Side-chain changes in a minibinder against a Microviridae nonstructural protein

The surface that the binder covered was a patch of strands, with a loop on one side and a helix on the other, where hydrophobic and charged side chains lay close together. It belonged to our target, a nonstructural protein from Microviridae sp., and the binder was an 86-residue minibinder. All structures and binding effects here were computed, and would need confirming by experiment.

The target sequence: MIKFLYTVYDSKARTYSNPFTAVNQQVAIRDFTQAANDINSQIHQFPGDFKLLEIGEFDDESCVMNLHPEPLPLGLAHNYLESERNYDVRS

The starting binder: SEREEFLEKLEIMKGAFREMFDNFLERLFGRGEAERMTRRELDREFDRVMDWIARIMKSEFGDNPEAERELRKMRREFRSEFERQL

Structure prediction before any mutation:
Amino acid sequence: MIKFLYTVYDSKARTYSNPFTAVNQQVAIRDFTQAANDINSQIHQFPGDFKLLEIGEFDDESCVMNLHPEPLPLGLAHNYLESERNYDVRS
Amino acid sequence: SEREEFLEKLEIMKGAFREMFDNFLERLFGRGEAERMTRRELDREFDRVMDWIARIMKSEFGDNPEAERELRKMRREFRSEFERQL
Repeated sequence: MIKFLYTVYDSKARTYSNPFTAVNQQVAIRDFTQAANDINSQIHQFPGDFKLLEIGEFDDESCVMNLHPEPLPLGLAHNYLESERNYDVRS
Repeated sequence: SEREEFLEKLEIMKGAFREMFDNFLERLFGRGEAERMTRRELDREFDRVMDWIARIMKSEFGDNPEAERELRKMRREFRSEFERQL
């Protein structure tokens, strides 16, 4: 099965996280969204500094890894913040 | 609905590919790599990026005809933008 490789770029530290896998983008975005909305996380504290990137593929049957020629940017953490969930929002 | 989720995912992916392609152009032309490349080499790099975009589209959407139409449109648009850099 082909899985996909992701990283999170921190623009202030100028570093990429250890890569991680997900079965698809929806799972990767869900996990990133959860981190972005975790009030104890650095990603939540500085949501304009963290960007989710898809960087390649990994075949878990052959152990073959293929990197994208360019990282595929999936957006900053602030794009995934829960800003209008509450029914008592006064607008 | 399942239809609304599909369309939303498609628009997110189109935005992601737009940024990926813009970064590709910046690396190649904005940072001077293209100055050391032949036209054939530049065309090969364009095809390589677009083939990877197509691979990602197939992985996320399968053989969906609507996604394939958007890929063809995107390839034409990106080719035009690439040609303007040459």

The binder met this surface with two helices. Helix 1 lay along target residues Glu70 to Pro73, while helix 2 covered the target's His68 and Pro69, and both reached its Gln25. Each trial made one mutation in the current lead, meaning the best design up to that point, and was judged against it.

Trial 1. The S59R variant, modelled in complex with the target, was seemingly a far stronger binder. Ser59, on helix 2, had only grazed the target's Phe4. Arginine rested against that ring and formed a salt bridge with target Glu54, so its long stem and charged tip probably both helped. This variant became the current lead.

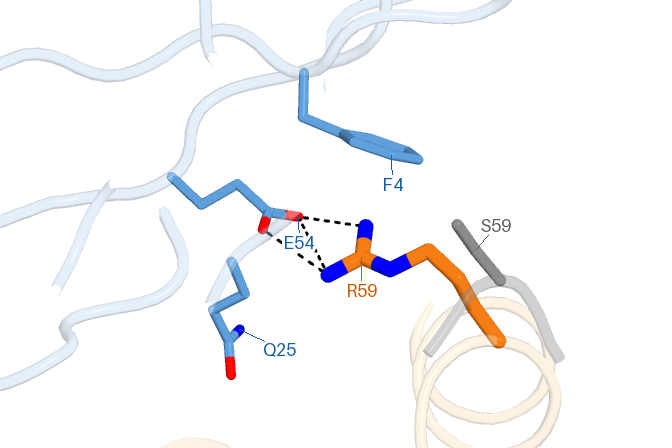
S59R near target Phe4, Gln25 and Glu54, with the old side chain in gray, the new one in orange and target residues in blue. Only one of the repeated predictions is pictured each time, with dashes for its possible hydrogen bonds; the text follows the consensus of the predictions, so the two can differ.

Trial 2. When we put M20N into the binder, predicted affinity fell. Met20, on helix 1, had lain against target Glu70 and Leu72. Asparagine instead hydrogen-bonded to the backbone of target Glu70 and Pro71, while binder Arg48 and Val49 came away from target Pro69. The new bonds apparently did not repay the lost packing, and methionine stayed.

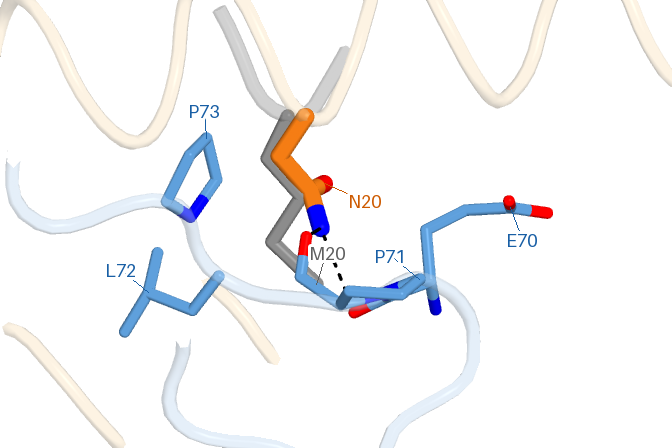
M20N beside target Glu70, Pro71, Leu72 and Pro73.

Trial 3. In silico, the R59W variant's affinity declined steeply relative to the current lead. Tryptophan kept the contact with target Phe4 and added target Ile2, but gave up the salt bridge to Glu54 on the target. The charge seemed to be worth more than the extra hydrophobic surface, and arginine remained.

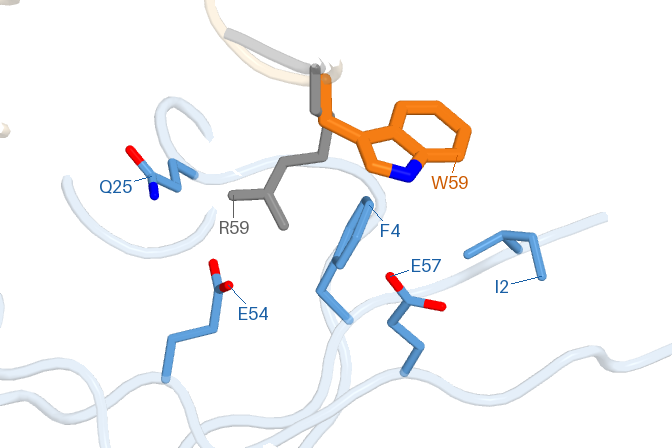
R59W with target Ile2, Phe4, Gln25, Glu54 and Glu57.

Trial 4. We introduced E60K, and what we got was a large decline in predicted binding. Glu60, on helix 2, had leaned on target Gln25, whereas lysine paired with target Glu54. The binder shifted, gaining some contacts but losing those of its Phe24 and Arg27 with target Glu70, and of its Arg48 with target Pro69. An attractive local pairing may thus have cost the wider fit. The mutation was dropped.

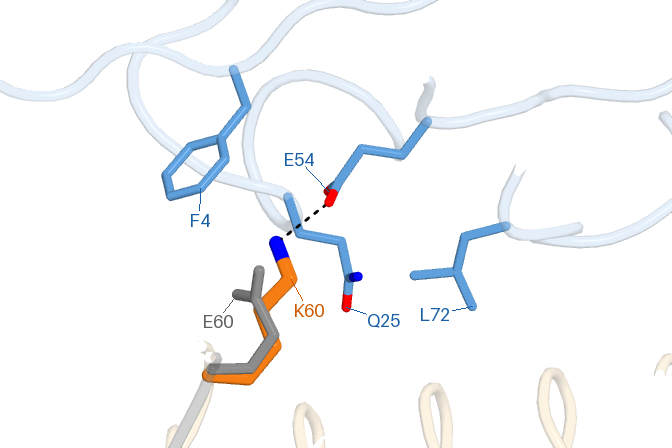
E60K near target Phe4, Gln25, Glu54 and Leu72, with the old binder laid onto the new pose.

Trial 5. The model said R27K weakened the interface. Arg27, on helix 1, had both packed against target Glu70 and formed a salt bridge with it, and lysine kept only the bridge. The pose moved, and binder Met20, Phe24 and Arg48 each lost packing. Arginine stayed, its broad, flat tip perhaps offering something that charge alone could not.

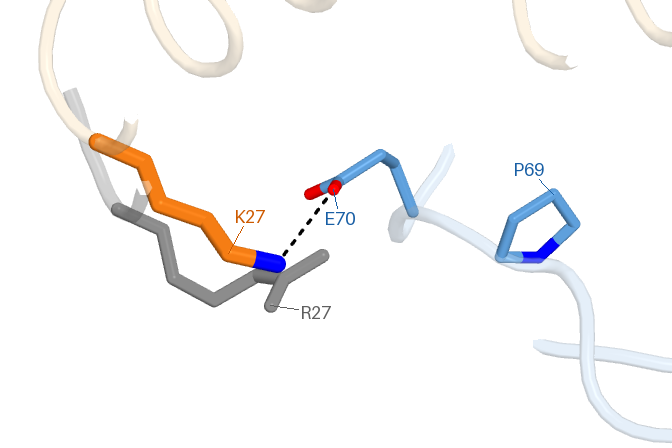
R27K beside target Pro69 and Glu70.

Trial 6. Modelled with the target, the E19D variant looked a far weaker binder. Glu19, on helix 1, had touched target Pro73 and formed a salt bridge with target Lys51. Aspartate still met the proline but lost the bridge, presumably because it was one carbon too short. The current lead kept glutamate.

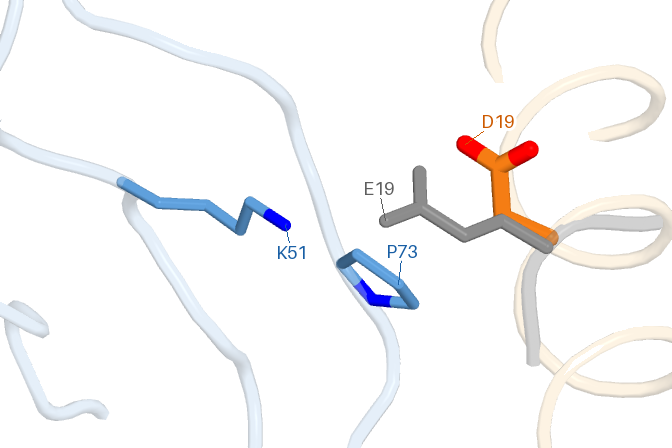
E19D with target Lys51 and Pro73.

Trial 7. When W52V went into the binder, computed affinity rose. Trp52, on helix 2, had spread across target Glu57, Asn66, His68 and Pro69, and valine touched only the histidine and proline. A smaller footprint did not by itself explain the gain, though the bulky ring may have fitted awkwardly against this loop. Val52 joined Arg59 in the current lead.

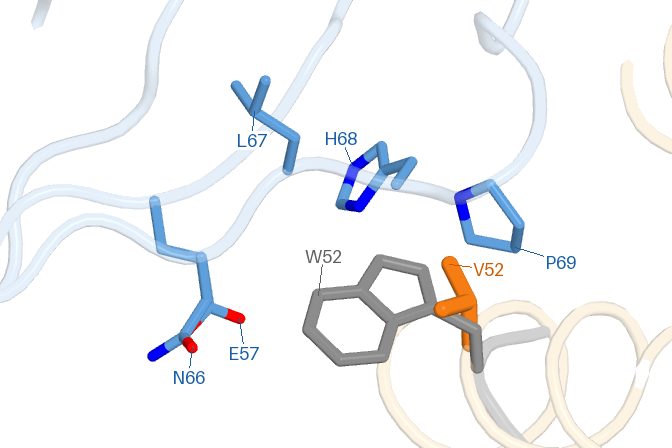
W52V near target Glu57, Asn66, Leu67, His68 and Pro69.

Trial 8. In silico, the I56A variant's affinity fell below that of the current lead. Ile56, on helix 2, had sat against target Leu72, which alanine only brushed. Binder Val52 also lost target Pro69, although binder Arg48 gained a hydrogen bond to the backbone of target Leu67. A lone methyl group was probably too small to cover the leucine, so isoleucine stayed.

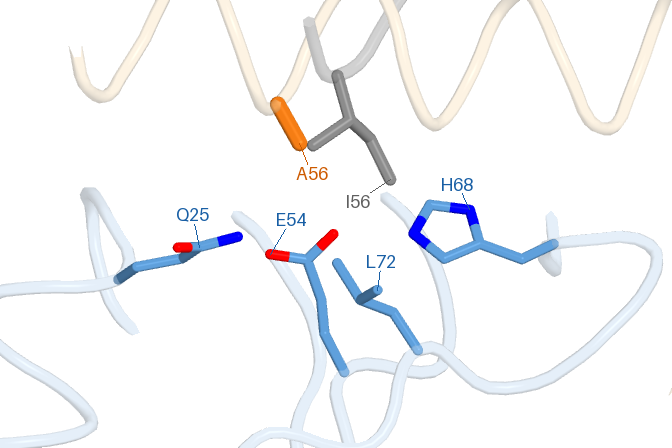
I56A among target Gln25, Glu54, His68 and Leu72.

Trial 9. Introducing I12F gave us an improvement in predicted binding. Ile12, on helix 1, had made no lasting contact with the target. Phenylalanine reached target Ile29 and Leu74, and the binder's neighbouring Met13 settled against target Gln25. The ring seemed to extend the interface over a hydrophobic patch beyond isoleucine's reach, and it was carried forward.

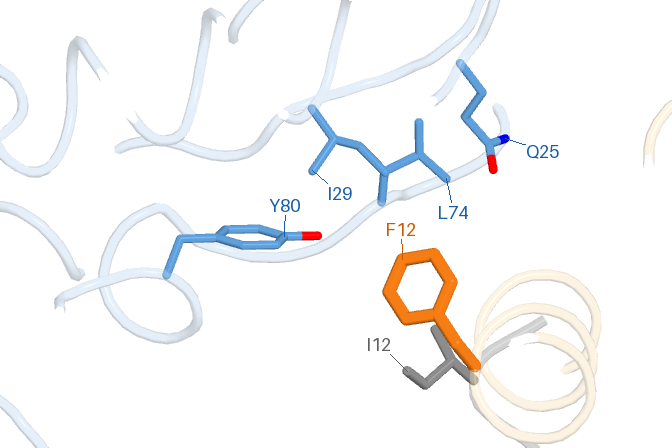
I12F with target Gln25, Ile29, Leu74 and Tyr80.

Trial 10. According to the model, M13P weakened the interface. Proline lost the contact that Met13 had made with target Gln25, and over on helix 2, Ile56 left target Leu72 and Glu60 left target Gln25. Proline lacks the backbone hydrogen that a helix relies on, so it may also have distorted helix 1. Methionine was retained.

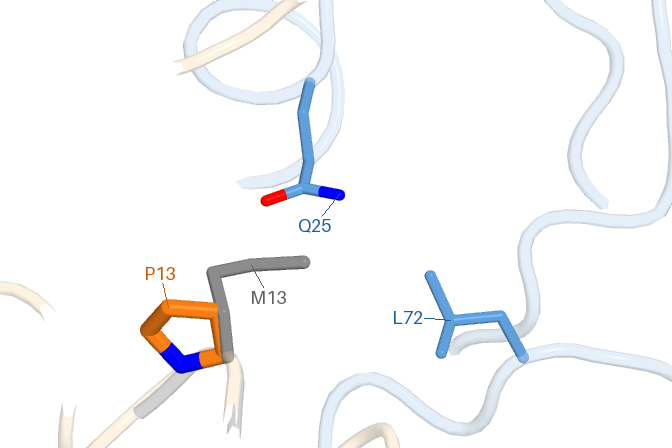
M13P near target Gln25 and Leu72.

Trial 11. The R59W variant, now modelled with binder Phe12 and Val52 in place, was seemingly a weaker binder. Tryptophan again lay on target Phe4 without the bridge to target Glu54, and binder Ile56 lost target Leu72. That supported the idea that the charge mattered here, and Arg59 stayed.

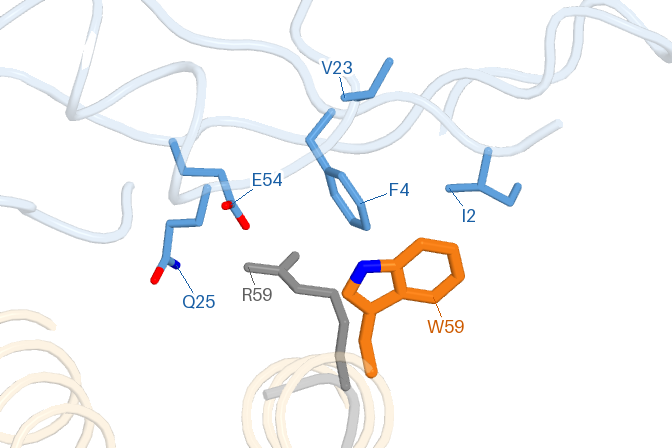
R59W among target Ile2, Phe4, Val23, Gln25 and Glu54.

Trial 12. When we put V52A into the binder, predicted affinity held about level. Alanine kept target Pro69 and released target His68, which binder Ile56 picked up, while binder Glu60 parted from target Gln25. Taken with the tryptophan result, this suggested that position 52 needed little bulk. With no clear gain, the current lead kept valine.

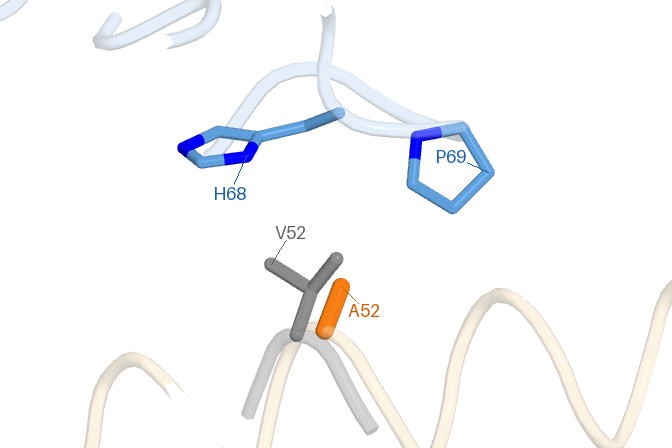
V52A beside target His68 and Pro69.

Trial 13. In silico, the R55Q variant's affinity was on par with the current lead. Arg55, on helix 2, had formed a salt bridge with target Glu57 in the starting design, but by now it hardly reached that residue. Glutamine found no stable partner, so there was apparently little to lose or gain. The mutation was not kept.

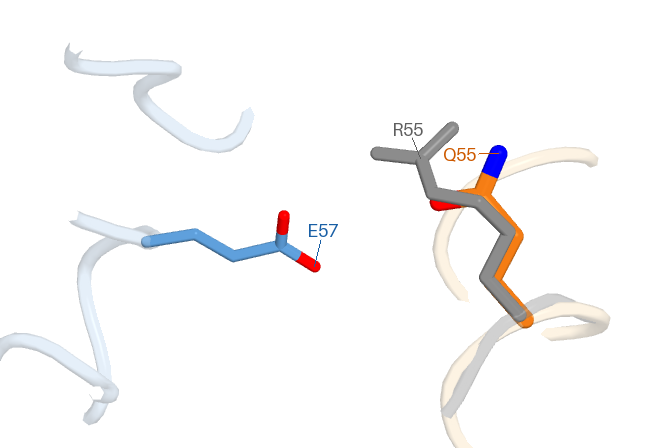
R55Q with target Glu57.

Trial 14. We introduced V49I and got no real shift in computed binding. Val49, on helix 2, had rested on target Pro69, while isoleucine only skimmed that proline and the adjacent Glu70. The extra carbon seemed to buy no useful packing, and valine remained.

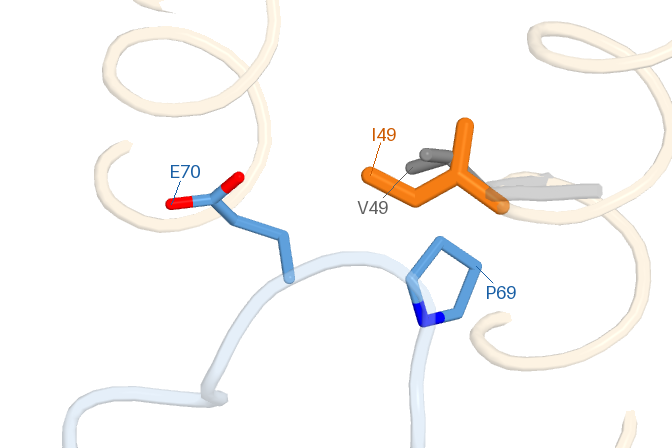
V49I near target Pro69 and Glu70.

Trial 15. The model said F12Y loosened the interface. Tyrosine stayed against target Leu74 and added hydrogen bonds to its backbone and to target Tyr80, but lost phenylalanine's contact with target Ile29. A hydroxyl must shed water to make such bonds, which may be why they did not cover that loss. Phe12 stayed.

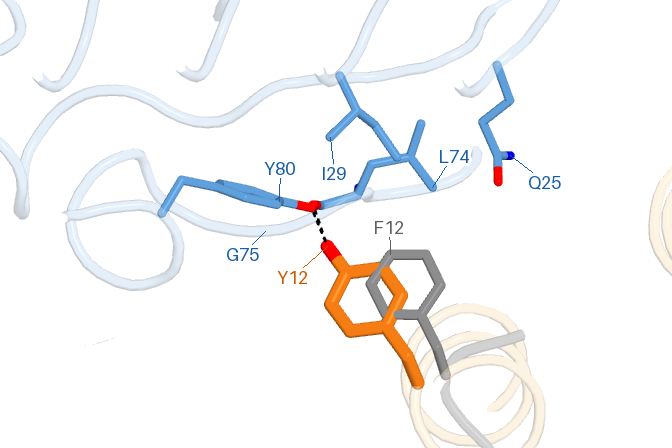
F12Y among target Gln25, Ile29, Leu74, Gly75 and Tyr80.

Trial 16. The I56V variant, modelled in the complex, was seemingly no different as a binder. Valine sat against target Leu72 as isoleucine had. Recall that alanine had scarcely reached it, so a branched hydrophobic side chain of either length appeared sufficient. The current lead was unchanged.

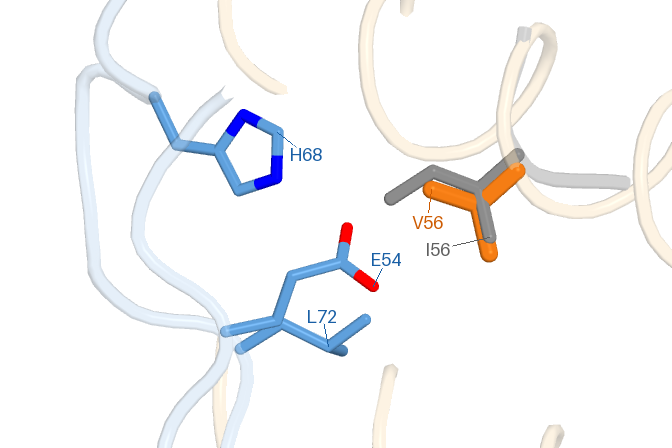
I56V with target Glu54, His68 and Leu72.

Trial 17. With M20Y in the binder, expected affinity fell. Tyrosine kept methionine's contacts with target Glu70 and Leu72 and added target Pro71. Binder Arg27 gained packing on target Glu70 but lost its hydrogen bond to the backbone of target Pro69, and binder Asn23 and Ile56 lost contacts too. The rigid ring may have unsettled its neighbours, and methionine was kept.

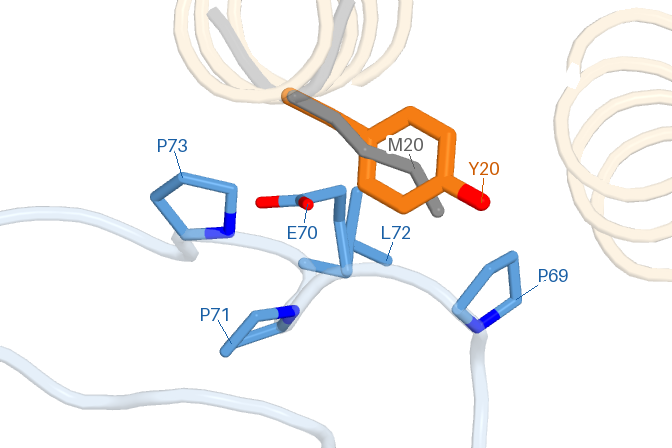
M20Y beside target residues Pro69 to Pro73.

The best design overall was therefore the one from trial 9, carrying I12F, W52V and S59R, and it was predicted to bind far better than the start, with a confidently modelled interface.

Its sequence: SEREEFLEKLEFMKGAFREMFDNFLERLFGRGEAERMTRRELDREFDRVMDVIARIMKREFGDNPEAERELRKMRREFRSEFERQL

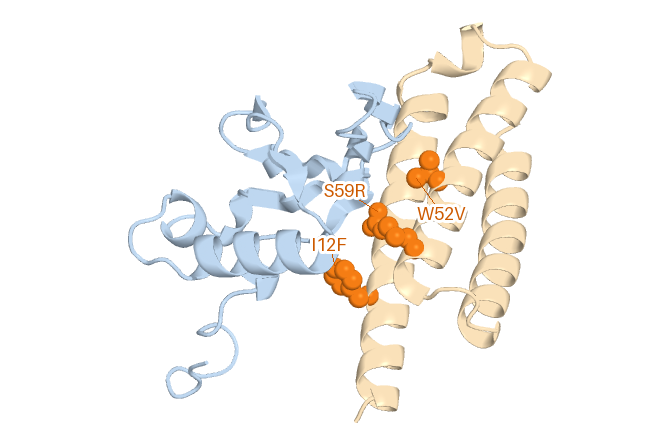
The whole final complex, with the target in pale blue, the binder in pale orange and side chains that differ from the start as orange spheres.

So what did this target want from a binder? The predictions favored a hydrophobic centre over target Leu72, made by binder Ala16, Phe17, a flexible Met20 and isoleucine or valine at 56, and extended by Phe12 onto target Ile29 and Leu74. Around it they favored long charged side chains: binder Glu19 for target Lys51, binder Arg27 for target Glu70, and binder Arg59 for target Glu54 and Phe4. Binder position 52 did best with something small, while 49 and 55 tolerated the changes tried.

The predictions argued against shortening the binder's charged residues at 19 and 27, and against tryptophan at 52 or 59, lysine at 60, proline at 13 and alanine at 56. They also argued against tyrosine at 12 and asparagine or tyrosine at 20, where new hydrogen bonds or extra contact came at the expense of packing already in place.